Scientist: The site features an arginine on a target helix, flanked in sequence by leucine and serine and lying near several glutamates. The target is an HTH marR-type domain-containing protein: MVCFGVYSASHAFTQAYRRVLAPWKLTYPQYLVIVALGEQEPRSVKELGEELFLDSGTLSPLIRRLEARGVVSRSRSPHDERVVEVALTDDGRALRSELSVVGAEIARCTGLTEEKARMLLDVVHDLNRVMRTTDEAIAS

The starting binder is a nanobody, numbered sequentially along its chain: QVQLQESGGGLVQAGGSLRLSCVASGRISSTDLMVWFRQAPGKERKFVAAISRGRTAYAESVKGRFTISRDNAKNTVHLQMNSLKPEDTAVYYCHSEGLGPFFSYWGKGTQVTVSS

Modelled complex:
């Protein structure tokens, strides 16, 4: 029951993140956007959506709420004013840094060792890559 | 595995300066987020300063007084602390996510005491 195992584990992770992120009043997708911007900013909404597997209908309202909190800012690209770019504010970068403790709390809740987490990540990354390639081939 | 070791703490009079260092060993990306936290007696651990990909962030209480920097050649992060105040007294911890947000590595901390 590999597919159900992945499905049920995803639910378990979502519940764990909901509890752990409660003190910051962040949803898991909001947390993921903050982390992604911490790795590289500015990013277009399209680039964030591709990395996080979220469409613009889901991502745009989420970014707007983060902007309203002063965590991110939106601006038009200097190279193409039709492209909206997203970056962390100074408060957003401070928040990203405070959130560095979240991963350890999740690790504690799951009981995953560093070795098992790395193995799981490799397997899931390969699965996602293959499934995205298959979807693109079918759509063409 | 990542191991972190802080140094440079000590006793200093208000208005003085200290420079903390955090040496990392093990596998660390030069772009990894490195964070300084501090914990005063009886209080929760609080964010102080961070550096990632050359971008820096500071807690409001230390802006203009503290400067974080990185020496990638020595795998070391520094915290230059100027204009020290008694309220800066705390144990200062270096923190890294190593491979990413799921991982967490802490140094053992270094005591900073600022006398009035």
């Amino acid at each position: 029951m590999v597919c159900f195992g992945v499905y049920s584990a995803s639910h378990a992770f979502t519940q764990a993140y909901r509890r752990v992120l409660a003190p910051w009043k962040l949803t898991y997708p909001q947390y993921l956007v903050i982390v992604a911007l911490g790795e590289q900013e500015p990013r277009s909404v399209k680039e964030l959506g591709e990395e996080l597997f979220l469409d613009s209908g889901t991502l745009s309202p989420l970014i707007r709420r983060l902007e309203a909190r002063g965590v991110v800012s939106r601006s038009r690209s200097p190279h193409d004013e039709r492209v909206v770019e997203v970056a962390l504010t100074d408060d957003g970068r401070a928040l990203r840094s405070e959130l560095s403790v979240v991963g350890a709390e999740i690790a504690r809740c799951t009981g995953l060792t560093e070795e098992k987490a790395r193995m799981l990540l490799d397997v899931v990354h390969d699965l996602n890559r293959v499934m995205r390639t298959t979807d693109e081939a079918i759509a063409s | 595995q990542v191991q972190l070791q802080e140094s440079g703490g000590g006793l200093v009079q208000a208005g003085g300066s200290l420079r903390l260092s955090c040496v990392a060993s093990g596998r660390i990306s030069s772009t990894d987020l490195m964070v300084w936290f501090r914990q005063a007696p009886g209080k929760e651990r609080k964010f102080v300063a961070a550096i990632s990909r050359g971008r820096t962030a500071y807690a409001e209480s230390v802006k203009g007084r503290f400067t974080i920097s990185r020496d990638n050649a020595k795998n070391t992060v520094h915290l230059q602390m100027n204009s020290l105040k008694p309220e800066d007294t705390a144990v200062y911890y270096c923190h890294s996510e190593g491979l990413g947000p799921f991982f967490s590595y802490w140094g053992k901390g270094t005591q900073v005491t600022v006398s009035s």

Where does that arginine fit?

Colleague: It is target R96, which forms a salt bridge with binder E97 in CDR3. All structures and binding effects here are computed, and none is measured. Each step alters the best design so far, the template.

Scientist: What do F103H and Y105F do in CDR3?

Colleague: They are predicted to impair binding. H103 gains a hydrogen bond to target E114 but loses the phenylalanine's contact with target A117. F105 lacks the hydroxyl that bonds to E114 and makes no lasting contact. Either loss could matter.

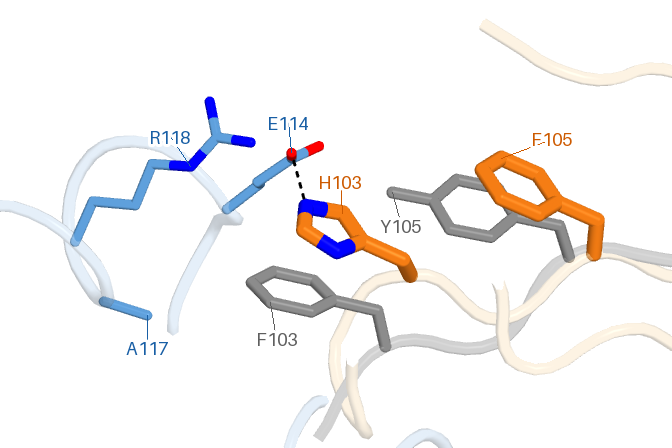
F103H and Y105F beside target E114, A117 and R118, with old side chains gray, new ones orange and target residues blue. Only one of the repeated predictions is pictured each time, with dashes for its possible hydrogen bonds; only those that persist from model to model count as bonds in the text.

Scientist: And L33F, in CDR1?

Colleague: Predicted binding is impaired. Leucine only grazes target R96, S97 and S100, whereas the ring rests against R96 and S97. CDR3 gains some contacts, but binder F102 loses target I106, which may outweigh them.

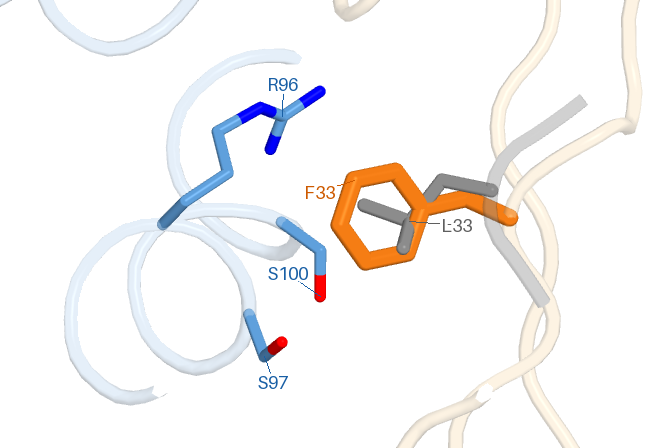
L33F with target R96, S97 and S100.

Scientist: What about A50D, in CDR2?

Colleague: It is expected to impair binding greatly. Alanine just brushes target S97, and the variant cannot be placed reliably. A larger, charged group may be hard to accommodate there.

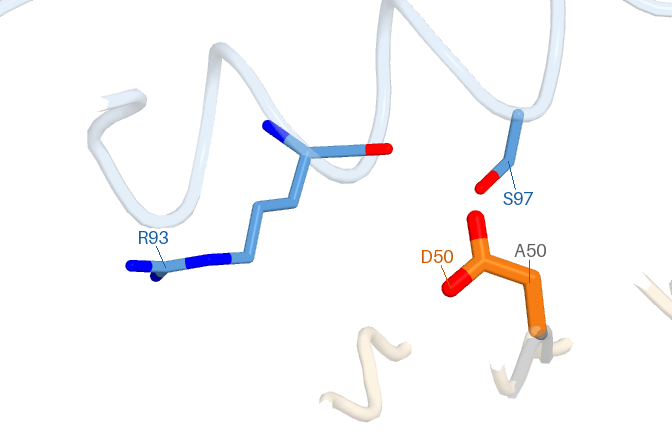
A50D laid onto the template's pose, near target R93 and S97.

Scientist: How does P101R fare in CDR3?

Colleague: It is predicted to improve binding and joins the template. Arginine gives up proline's backbone hydrogen bond to target G103, keeps contact with target V35 and adds a salt bridge to target E39. Binder F102 also reaches target F13. These gains plausibly outweigh the nearby positive charge of target R96.

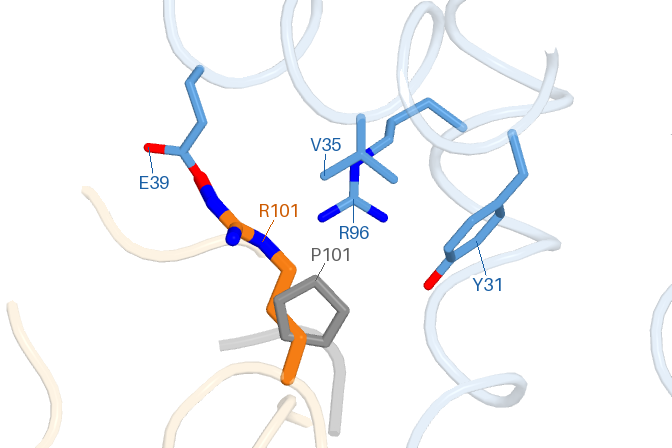
P101R among target Y31, V35, E39 and R96.

Scientist: What does S104R do in the same loop?

Colleague: It sharply impairs predicted binding. Serine skims target S100, V101 and A104, and no dependable complex emerges with arginine. Crowding against that helix is a possible cause.

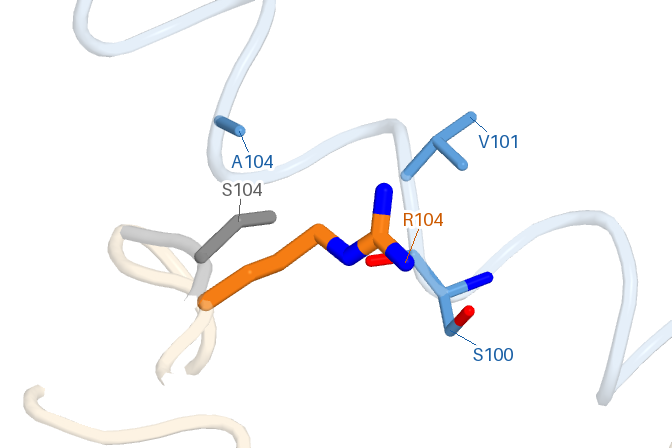
S104R near target S100, V101 and A104.

Scientist: Suppose L33E comes with E97S?

Colleague: Predicted binding is about unchanged, so the template stays. S97 of the binder cannot keep the salt bridge to target R96, but E33 takes it over and hydrogen-bonds to target S97. Binder R101 meanwhile loses its bridge to target E39. The acid facing R96 can apparently come from either loop.

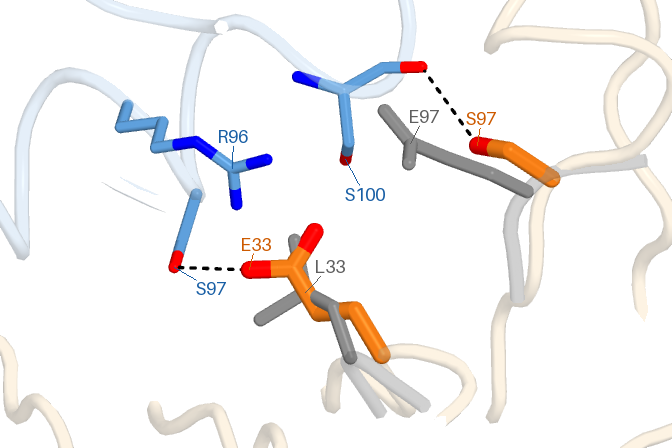
L33E and E97S with target R96, S97 and S100.

Scientist: And the replacement L33I?

Colleague: It impairs computed binding. Isoleucine settles against target S97, where leucine makes only glancing contact. The contacts do not explain the decline.

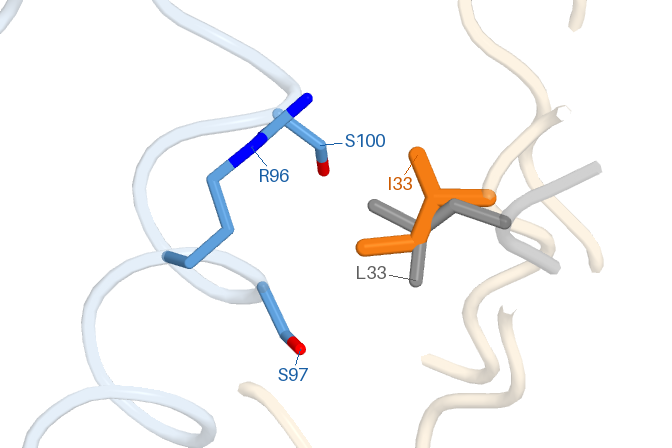
L33I beside target R96, S97 and S100.

Scientist: What happens with L33S plus L99F in CDR3?

Colleague: The pair is predicted to impair binding severely. S33 has no lasting contact, while F99 keeps leucine's contacts with target E114 and R118 and adds A117 and L121. Touching more of the target is no guarantee of benefit, though neither replacement can be blamed alone.

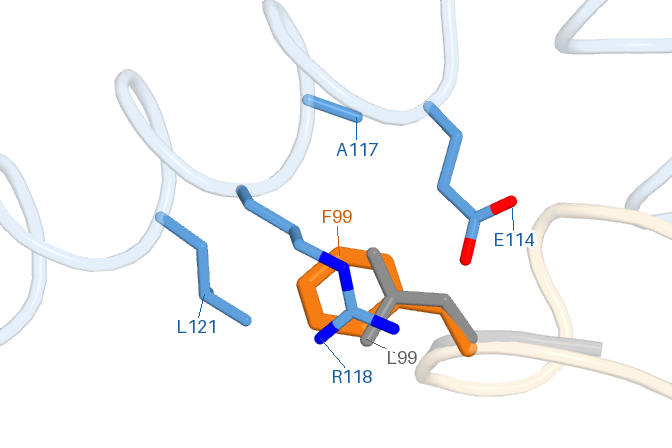
L99F against target E114, A117, R118 and L121.

Scientist: How about L33I together with S52H in CDR2?

Colleague: This step improves predicted binding, and both enter the template. I33 again meets target S97. Where serine has no steady partner, H52 lies against target G38 and E39, hydrogen-bonding to the G38 backbone and to E39. Binder R53 also gains a salt bridge to E39. Since L33I alone does worse on the same template, histidine probably supplies the benefit, its polar ring spanning a gap that serine cannot.

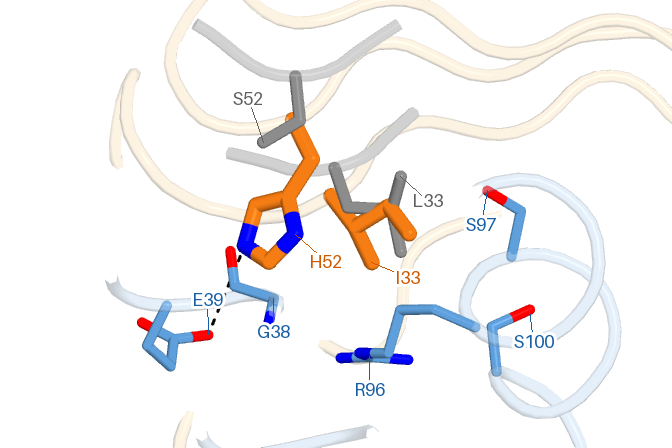
S52H and L33I with target G38, E39, R96, S97 and S100.

Scientist: What follows from H95T and Y105D, at either end of CDR3?

Colleague: Modelled binding is heavily impaired, with no trustworthy placement. In the template, H95 hydrogen-bonds to the backbone and side chain of target S100, and Y105 to target E114. Threonine may be too short, and aspartate may be repelled by E114.

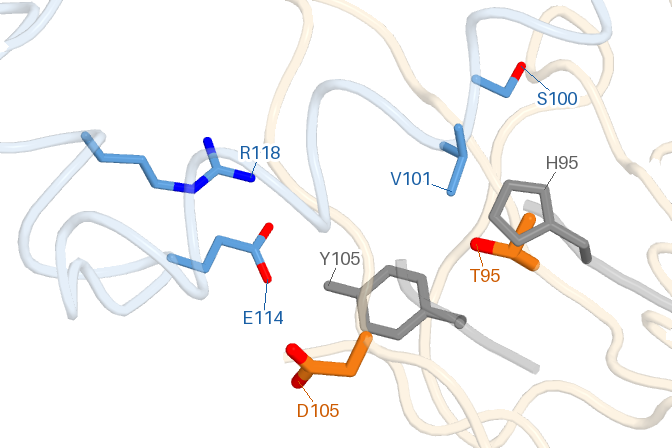
H95T and Y105D near target S100, V101, E114 and R118.

Scientist: And F102N with F103M?

Colleague: They are expected to impair binding greatly. F102 nestles among target F13, I106, A107, T110, L112 and A117, while F103 lies against E114 and A117. The variant's arrangement is uncertain, but polar asparagine seems poorly suited to that largely hydrophobic pocket. Methionine's share is unknown.

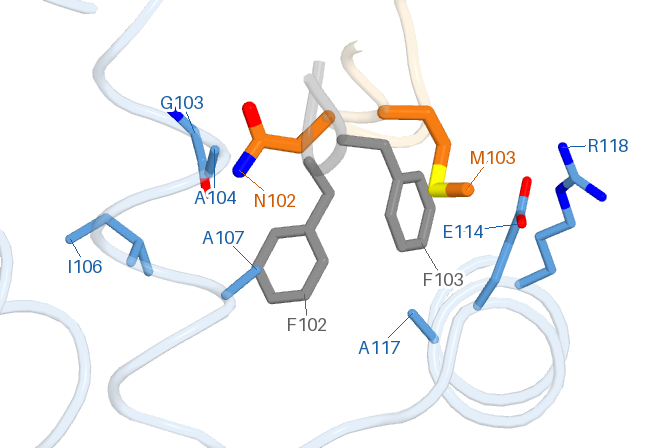
F102N and F103M laid onto the template's pose, near target residues including I106, A107, E114 and A117.

Scientist: What about E97F and R101H?

Colleague: Predicted binding is badly impaired, and the new contacts cannot be trusted. The template's E97 pairs with target R96, and its R101 with target E39. Phenylalanine and a mostly neutral histidine would probably forfeit those salt bridges.

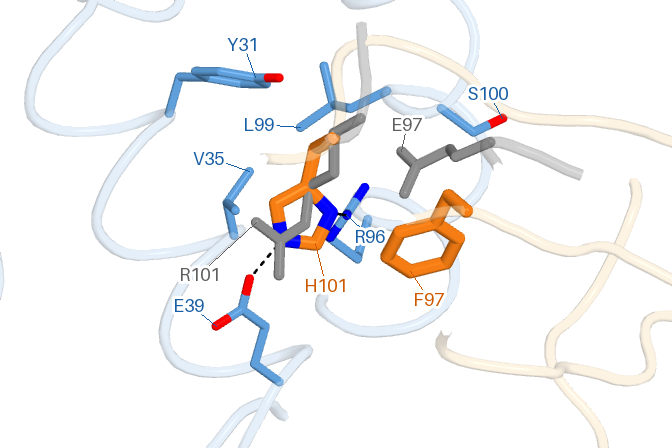
R101H and E97F with target Y31, V35, E39, R96, L99 and S100.

Scientist: How do F103E and Y105H compare with the template?

Colleague: They strongly impair computed binding. E103 loses target A117 and sets a negative charge beside target E114, while H105 loses tyrosine's hydrogen bond to that glutamate. Repulsion and lost contact could both contribute.

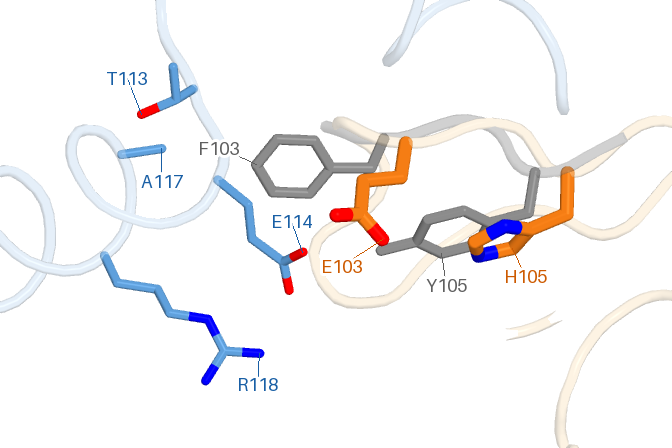
F103E and Y105H beside target T113, E114, A117 and R118.

Scientist: What does R55Q do in CDR2?

Colleague: It leaves predicted binding much the same, and the template keeps R55. Arginine forms a salt bridge with target E41 but sits near the like charge of target R93. Glutamine hardly reaches either, so losing an attraction and a repulsion may cancel out.

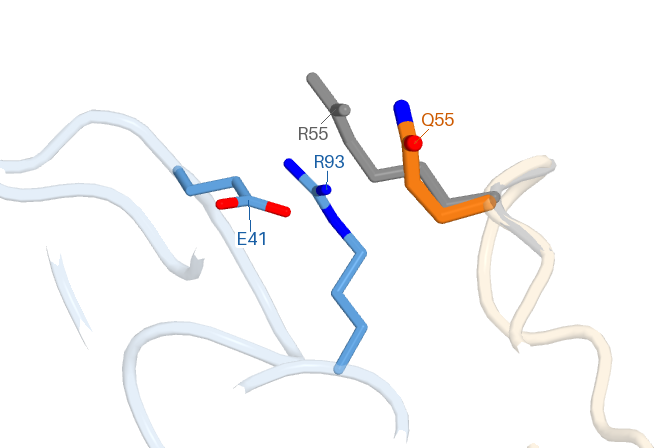
R55Q with target E41 and R93.

Scientist: And I28T in CDR1, combined with A50G?

Colleague: Together they are predicted to improve binding, and both are carried forward. Neither residue at 28 has a steady target contact, and glycine, like alanine, only brushes target S97. Nearby, binder I33 gains contact with target R96, and binder V35 with target S97. Removing a methyl group may let this face sit closer, but the step does not separate the replacements.

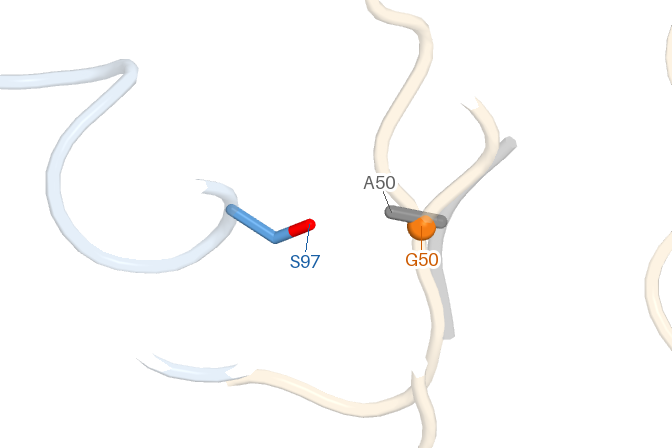
A50G beside target S97.

Scientist: What comes of G50Q and Y58W, both in CDR2?

Colleague: They greatly impair expected binding, leaving no reliable complex. G50 and Y58 make only faint contact with target S97 and A94, respectively. As with aspartate, glutamine may be too large for position 50, although tryptophan could also interfere.

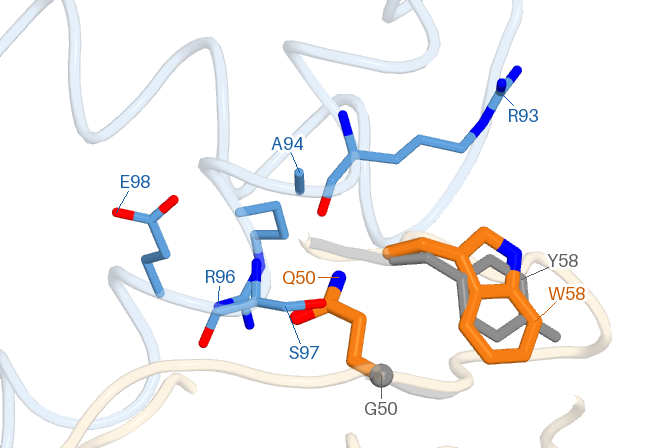
G50Q and Y58W laid onto the template's pose, near target R93, A94, R96, S97 and E98.

Scientist: How does I33R fare?

Colleague: It is predicted to impair binding. Isoleucine rests on target R96 and S97. Arginine hydrogen-bonds to S97 and the target G38 backbone, but brings positive charge close to R96, and binder H52 loses its hydrogen bond to target E39. Repulsion and a disturbed CDR2 may cost more than the new bonds provide.

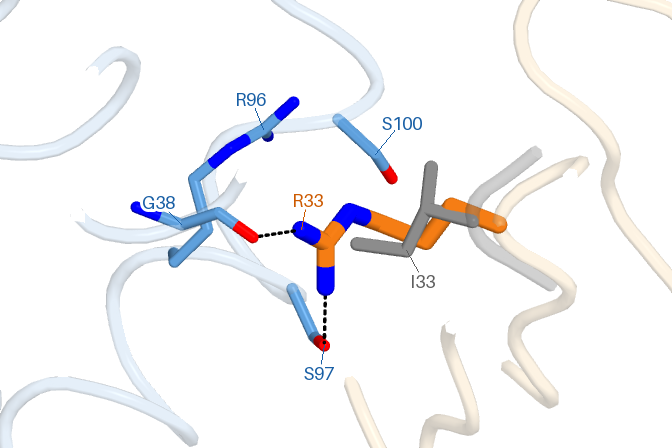
I33R among target G38, R96, S97 and S100.

Scientist: And E97Y with F102Y?

Colleague: Modelled binding is severely impaired. Y97 still touches target S100 but loses the salt bridge to target R96. Y102 gains a hydrogen bond to target T110 while losing F13 and I106, suggesting that the hydroxyl shifts the ring within its pocket. Either change could be responsible.

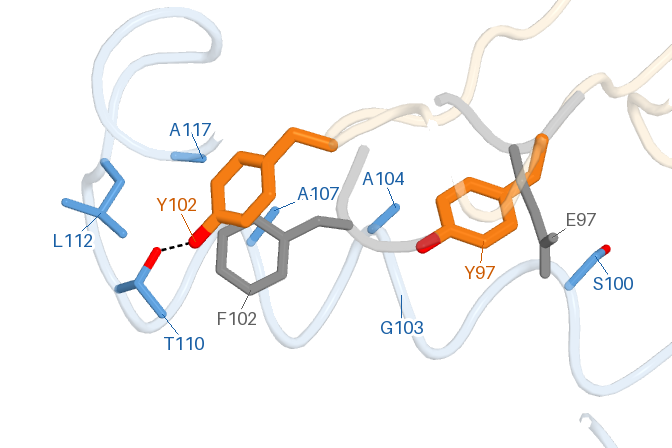
F102Y and E97Y with target residues including S100, A107, T110, L112 and A117.

Scientist: Which design is best overall?

Colleague: The one carrying I28T, L33I, A50G, S52H and P101R. It is predicted to improve binding greatly over the start, and its interface is modelled with confidence: QVQLQESGGGLVQAGGSLRLSCVASGRTSSTDIMVWFRQAPGKERKFVAGIHRGRTAYAESVKGRFTISRDNAKNTVHLQMNSLKPEDTAVYYCHSEGLGRFFSYWGKGTQVTVSS

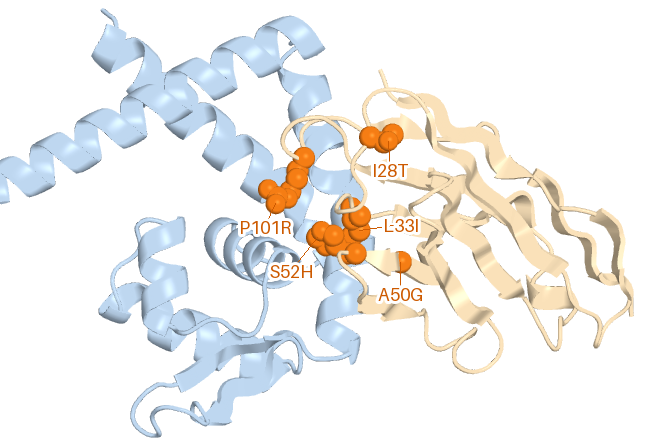
The whole final complex, with the target pale blue, the binder pale orange and side chains that differ from the start as orange spheres.

Scientist: So what does this target want from a binder?

Colleague: The predictions favor a hydrophobic anchor supported by matched charges. Binder F102 occupies the pocket formed by target F13, I106, A107, L112 and A117, with binder F103 alongside. Target R96 suits an acidic partner, here binder E97. Target E39 suits positive charges and hydrogen-bond donors, supplied by binder R101, R53 and H52. Binder H95 and Y105 provide hydrogen bonds to target S100 and E114. Several of these positions change only in pairs, so their individual worth is inferred. The framework's F37, F47 and W106 lie along the target helix spanning A94 to V101, but are never varied.

The predictions also favor a very small residue at binder position 50 and keeping serine rather than arginine at 104, while 55 tolerates glutamine. They argue against polar groups at 102, an acid at 103 or 105 facing target E114, and arginine or phenylalanine at 33. Above all, they discourage gaining a new contact at the expense of the hydrophobic pocket or the network around target E39.